Nanobody variants against the protein YffB

The surface of YffB that this nanobody covered was largely helical, with alanines and leucines bordered by charged side chains. Every structure here was modelled, and each effect on binding came from a computed interface score rather than a measurement.

Target sequence: MTITMYGITNCDTIKKARAWLESHDVAYRFHDYRVEGLEADRLDGWSSKVGWEILLNKSSTTFRGLSDTDRLSLDETKAKALMLAKPTMIKRPVLDLGDRILVGFKPDVYQQAVGGLK

Starting nanobody: QLQLVESGGGLVQPGGSLRLSCEASGFTFSKNFMGWYRQAPGKQRELVAFILSYGPIFYADSVKGRFTISRDNAKNTVYLQMNSLRPEDTAIYYCAAIAVKSGRVGRYWGKGTPVTVSS

The two are predicted to dock like this:
Amino acid sequence: MTITMYGITNCDTIKKARAWLESHDVAYRFHDYRVEGLEADRLDGWSSKVGWEILLNKSSTTFRGLSDTDRLSLDETKAKALMLAKPTMIKRPVLDLGDRILVGFKPDVYQQAVGGLK
Amino acid sequence: QLQLVESGGGLVQPGGSLRLSCEASGFTFSKNFMGWYRQAPGKQRELVAFILSYGPIFYADSVKGRFTISRDNAKNTVYLQMNSLRPEDTAIYYCAAIAVKSGRVGRYWGKGTPVTVSS
Repeated sequence: MTITMYGITNCDTIKKARAWLESHDVAYRFHDYRVEGLEADRLDGWSSKVGWEILLNKSSTTFRGLSDTDRLSLDETKAKALMLAKPTMIKRPVLDLGDRILVGFKPDVYQQAVGGLK
Repeated sequence: QLQLVESGGGLVQPGGSLRLSCEASGFTFSKNFMGWYRQAPGKQRELVAFILSYGPIFYADSVKGRFTISRDNAKNTVYLQMNSLRPEDTAIYYCAAIAVKSGRVGRYWGKGTPVTVSS
């Protein structure tokens, strides 16, 4: 089983999540959106598992730059297009476990999901 | 099959203007999302501007007030009007389309058009 964490390296939450996995001897690969991009099928898979509303980072600069009308009229189609165009609009980290994903970092959630793998 | 063809790049002096065009084929253009990205030498590709079916929704901070994205659905074409060009705008500019079909999303790239801003 290959565990992949998605995000950007200069994010404090990413640094905390990586430190947690490493200190608990959990093997993982890091996928930096800015280096490797994001495939459309990957985003579709995440959206089908947790929904676009869970994935969308409303705190991102891109989201805050939307007009009030565009923010109020968001739907799955628009959200997916925005997140694919600008992956910083996706909450980070996303920890992909294969059969499910974790969005954001909480130590107790990580412990429950992957803390016993090694 | 979706195809994107960029044009309008070239060499221009600082302060000059260029208009990039991207003609799309192989999908219903009016329902798709279009954008312009750029990649400067030695740098990662970055989103410059993005437009939905009903209007522009994003400009990079470095281009706000200077660049305007627009579309002509009758011609299946998206444009990037670049004014007050600076040497740091030098890059290969890529058109991108994001199409959604039956809830699935896909992204498509053009081949790019080079823009050089130099004295």

Numbering is sequential along each chain and follows no antibody scheme. At the start, all three CDR loops touched the target, mostly along the stretch from Thr77 to Lys86, while binder Arg104 formed a salt bridge with target Asp41. Each variant was made from, and compared with, the incumbent, meaning the best design so far.

1. Replacing isoleucine 98 with histidine in CDR3 produced a large predicted loss. Ile98 had rested against target Ala81, Leu84 and Ala85, whereas the variant could not be placed reliably. A polar ring probably suited this nonpolar patch poorly.

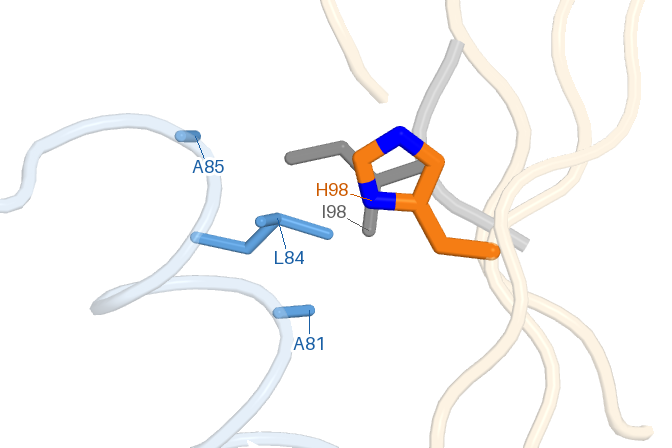
Isoleucine 98 to histidine beside target Ala81, Leu84 and Ala85, with the old side chain gray, the new one orange and target residues blue. In every panel, a dashed line is a polar contact in that particular model; only those that persist from model to model count as bonds in the text.

2. Phenylalanine 33 to tryptophan, in CDR1, was inferior by the score. Phe33 had lain against target Lys78 and Ala81, and no dependable binding mode emerged with tryptophan. The larger ring may have been hard to accommodate against the helix.

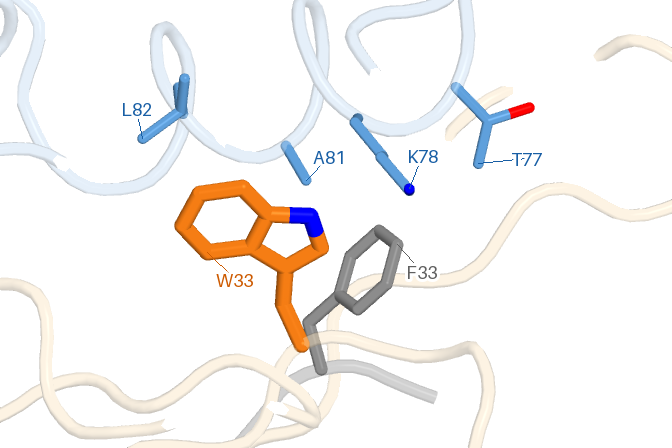
Phenylalanine 33 to tryptophan near target Thr77, Lys78, Ala81 and Leu82.

3. With valine 105 to asparagine and arginine 107 to glutamate, both in CDR3, the modelled interface deteriorated sharply. Val105 had touched target Lys80 and Leu84, while Arg107 had leaned on that leucine and hydrogen-bonded to its backbone. The variant's placement was uncertain, and the two effects could not be separated.

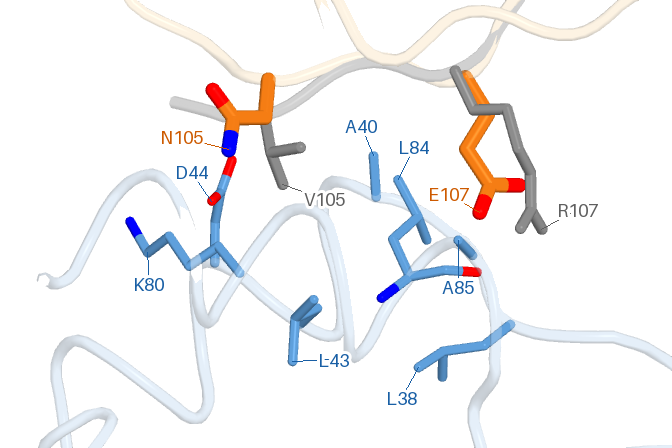
Valine 105 to asparagine and arginine 107 to glutamate, laid onto the earlier pose near target Lys80 and Leu84.

4. The pairing of phenylalanine 33 to tyrosine with leucine 52 to glutamine was computed to be unfavorable. Leu52, in CDR2, had made no lasting target contact, unlike Phe33, and the variant gave no trustworthy pose. Either the added hydroxyl or a disturbed CDR2 could have been responsible.

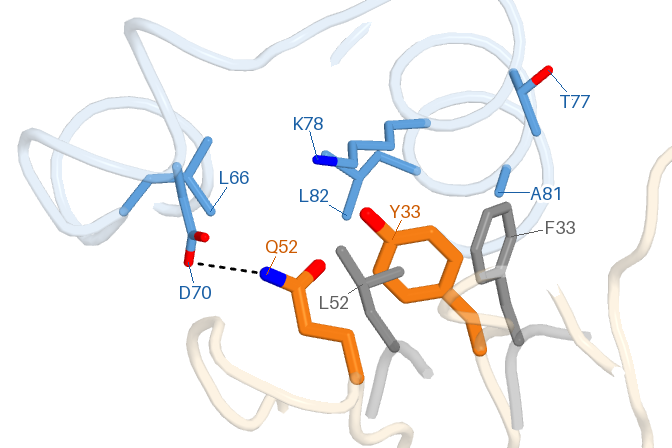
Phenylalanine 33 to tyrosine and leucine 52 to glutamine, with target Leu66, Asp70, Lys78 and Ala81.

5. Valine 105 to leucine plus arginine 107 to tyrosine gave a predicted loss. The model was too uncertain to assign new contacts. Tyrosine may have failed to reproduce arginine's hydrogen bond to the backbone of target Leu84, although this variant isolated neither replacement.

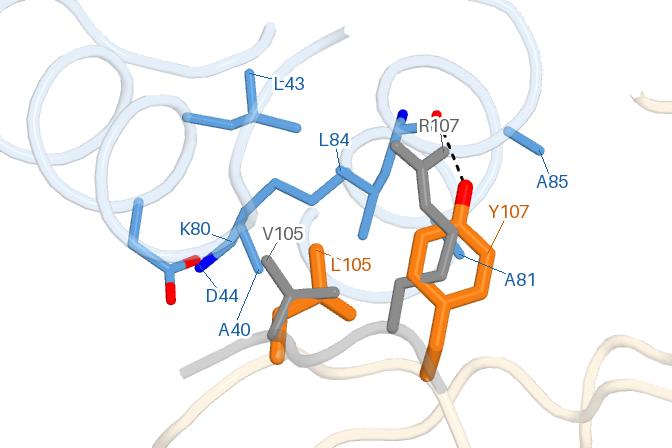
Valine 105 to leucine and arginine 107 to tyrosine, near target Asp44, Lys80 and Leu84.

6. Phenylalanine 50 to tyrosine, in CDR2, scored as inferior to the incumbent. Phe50 had covered target Ala85, and the variant found no convincing fit. One plausible cost was burying a hydroxyl without a hydrogen-bond partner.

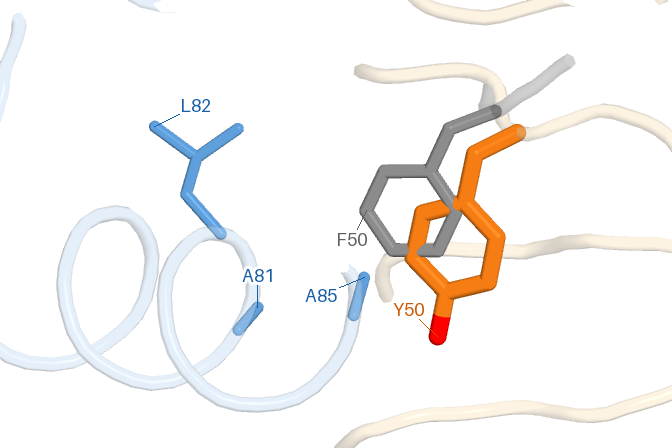
Phenylalanine 50 to tyrosine beside target Ala81, Leu82 and Ala85.

7. Isoleucine 57 to tyrosine, also in CDR2, left the score about level. Ile57 had touched target Leu66 and Leu82, but tyrosine held no persistent contact, and binder Tyr54 lost its contact with target Asp70. The contacts did not explain why this cost so little. The starting design remained the incumbent.

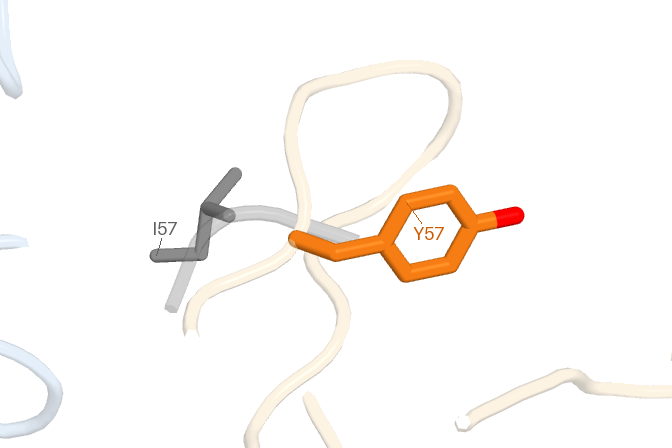
Isoleucine 57 to tyrosine, with the old binder laid onto the new pose and no target residue close enough to draw.

8. With isoleucine 57 to leucine and glycine 106 to alanine, the modelled interface improved, and both were carried forward. Leu57 kept target Leu66 and Leu82 and added Asp70, while binder Phe50 gained target Ala81. In CDR3, Ala106 only grazed target Ala40 and Leu84, as glycine had. Leucine's different branching or a stiffer CDR3 might each have contributed.

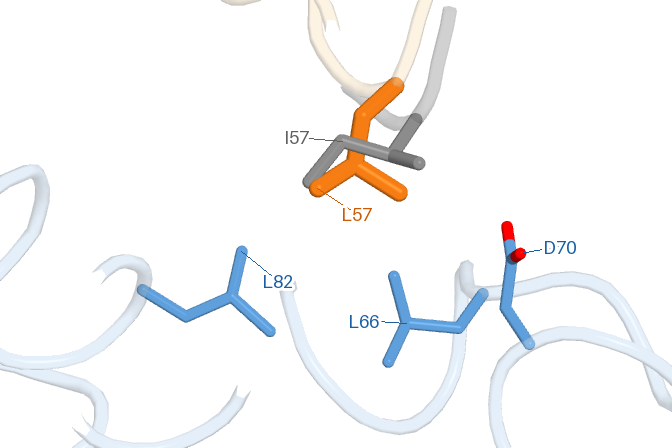
Isoleucine 57 to leucine among target Leu66, Asp70 and Leu82.

9. Phenylalanine 50 to glutamine was computed to be strongly unfavorable. In the new incumbent, the ring had spanned target Ala81, Leu82 and Ala85; with glutamine, the complex was poorly defined. Together with the tyrosine result, this suggested that the site preferred a wholly nonpolar side chain.

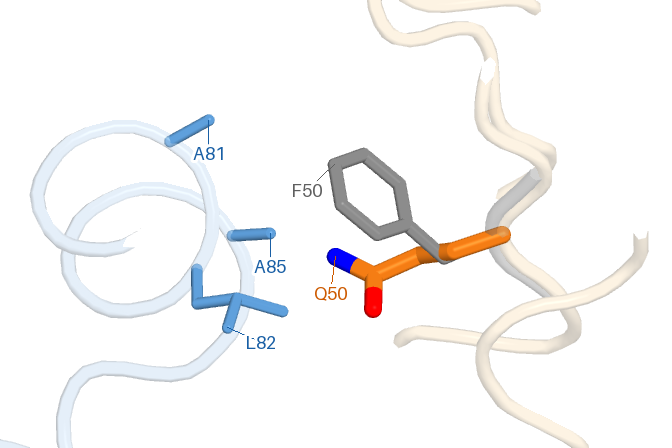
Phenylalanine 50 to glutamine, laid onto the earlier pose beside target Ala81, Leu82 and Ala85.

10. Arginine 107 to glutamate, this time alone, was far inferior by the score. Arg107 had hydrogen-bonded to the backbones of target Leu38 and Leu84, and no reliable pose survived its replacement. A carboxylate cannot donate hydrogen bonds to backbone carbonyls, which probably explained the loss and could also have accounted for variant 3.

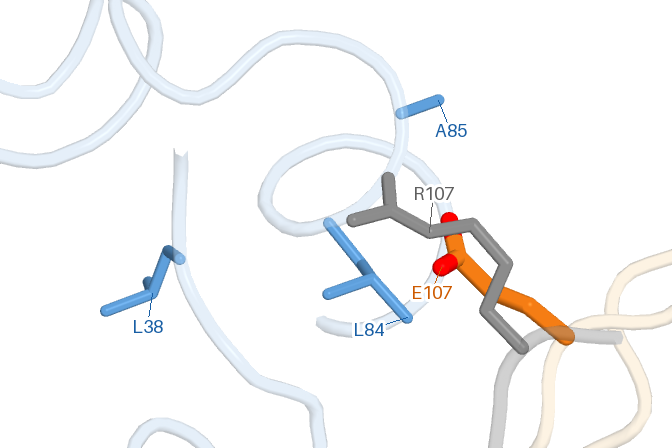
Arginine 107 to glutamate near target Leu38, Leu84 and Ala85.

11. Valine 105 to isoleucine made no appreciable difference to the score and was not kept. The backbone hydrogen bond to target Asp44 and the contact with Lys80 persisted, while other packing shifted from target Ala40 and Leu84 to Ala81. Binder Gly103 lost its backbone hydrogen bond to target Lys80. These changes apparently balanced out.

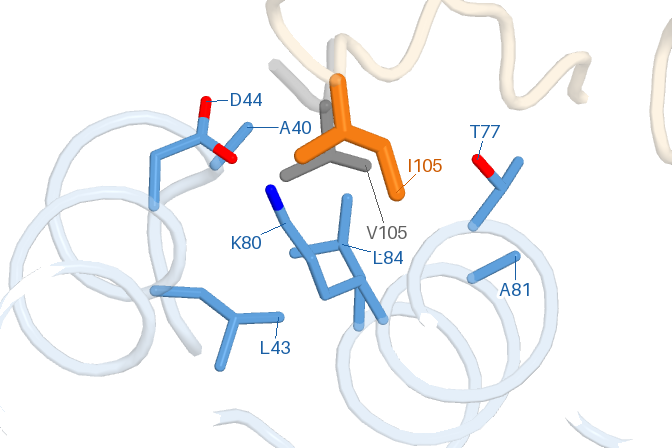
Valine 105 to isoleucine among target Ala40, Asp44, Lys80, Ala81 and Leu84.

12. Glycine 55 to proline, in CDR2, brought a large predicted gain and gave the next incumbent. Neither residue steadily touched the target, and binder Leu47, Tyr54 and Leu57 lost contacts with target Lys86, Asp70 and Leu66, respectively. The contacts therefore did not explain the gain. Proline restricts the backbone and may have held the loop in a useful shape.

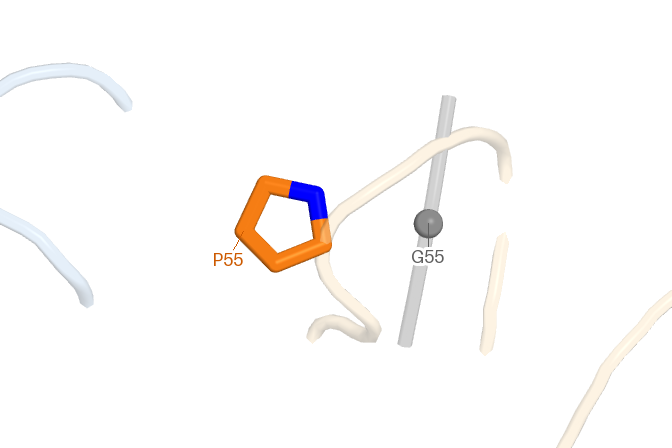
Glycine 55 to proline, with no target residue near enough to show.

13. Asparagine 32 to leucine, in CDR1, was superior by the score and was retained. Neither side chain had a stable partner on the target, although binder Leu57 regained target Leu66. Any benefit was presumably indirect, perhaps through the loop that carried neighboring Phe33.

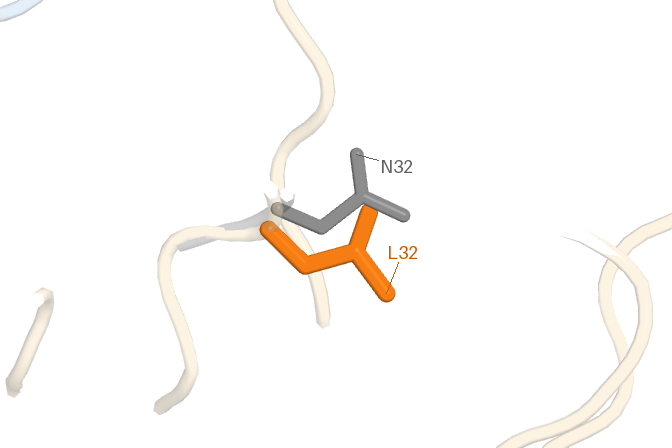
Asparagine 32 to leucine, with no target residue within drawing range.

14. When isoleucine 98 to proline was combined with valine 105 to isoleucine, the modelled interface deteriorated severely. Pro98 kept target Ala81 but lost Leu84 and Ala85, while Ile105 touched target Ala40, Asp44, Lys80 and Ala81. Among other shifts, binder Ser53 gained a hydrogen bond to target Asp70, and framework Tyr37 and Gln44 lost contacts with target Ala85 and Val35. Proline was the likelier cause, since Ile105 alone had been neutral in an earlier incumbent.

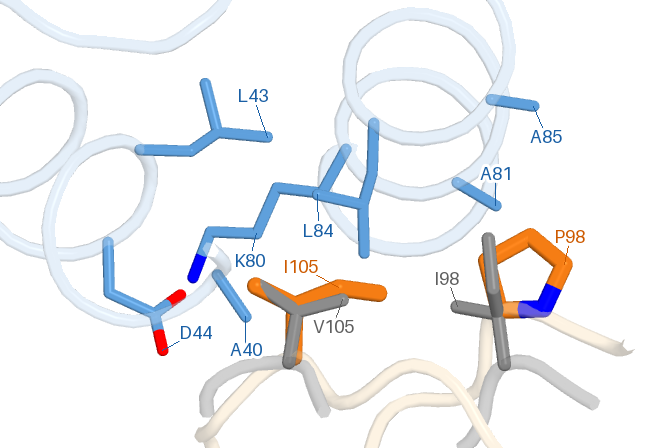
Isoleucine 98 to proline and valine 105 to isoleucine, near target Asp44, Lys80, Ala81, Leu84 and Ala85.

15. Valine 105 to glutamate caused a large predicted loss. Valine had packed against target Ala40 and Leu84, with a backbone hydrogen bond to Asp44. Glutamate gave these up and formed a salt bridge with target Lys80, but sat close to the negatively charged Asp44. Repulsion and lost packing probably outweighed the new ion pair.

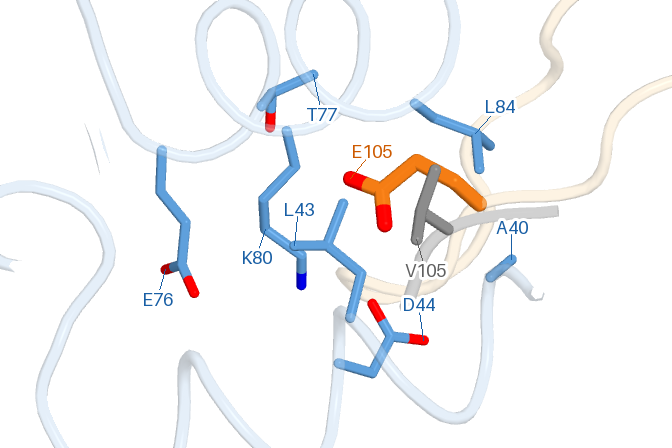
Valine 105 to glutamate among target Ala40, Asp44, Lys80 and Leu84.

16. Valine 105 to leucine was computed to be about neutral, so valine stayed. Leucine preserved valine's contacts and added packing against target Leu43, Asp44 and Lys80, so more contact did not guarantee a better score. This tolerance also pointed to Tyr107 as the likelier problem in variant 5.

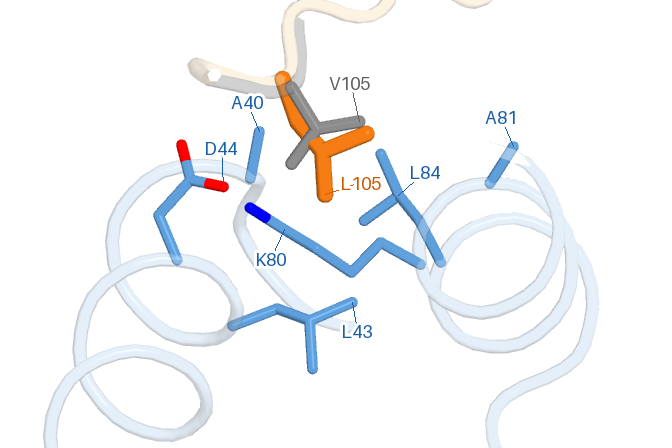
Valine 105 to leucine among target Ala40, Leu43, Asp44, Lys80 and Leu84.

17. Glycine 103 to threonine, in CDR3, scored about the same as the incumbent and was not adopted. Both residues made a backbone hydrogen bond to target Lys80, an interaction that apparently depended little on the side chain.

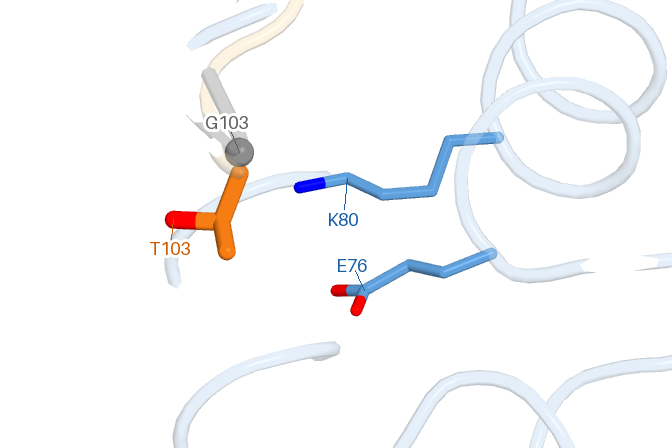
Glycine 103 to threonine near target Glu76 and Lys80.

The best design overall was variant 13, which carried asparagine 32 to leucine, glycine 55 to proline, isoleucine 57 to leucine and glycine 106 to alanine. It was far superior to the start by the score, and its interface was predicted with confidence.

Final nanobody: QLQLVESGGGLVQPGGSLRLSCEASGFTFSKLFMGWYRQAPGKQRELVAFILSYPPLFYADSVKGRFTISRDNAKNTVYLQMNSLRPEDTAIYYCAAIAVKSGRVARYWGKGTPVTVSS

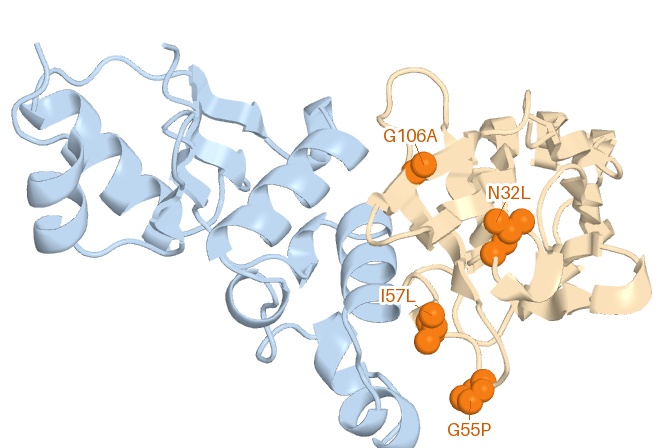
The whole final complex, with the target pale blue, the binder pale orange and side chains that differ from the start as orange spheres.

The predictions favored nonpolar coverage of the target helix bearing Ala81, Leu82, Leu84 and Ala85, supplied by binder Phe33, Phe50 and Ile98. They also favored arginine at binder position 107, hydrogen-bonded to the target backbone, and an aliphatic residue at 105, where valine, isoleucine and leucine scored alike. Binder Arg104 retained its salt bridge with target Asp41, though its importance was never tested.

Around that core, the predictions preferred binder Leu57 and Ala106 as a pair, along with Pro55 and Leu32, which seemed to act indirectly. The replacements to avoid on this evidence were a larger ring at binder position 33, polar groups at 50 or 98, probably proline at 98, and negative charge at 105 or 107.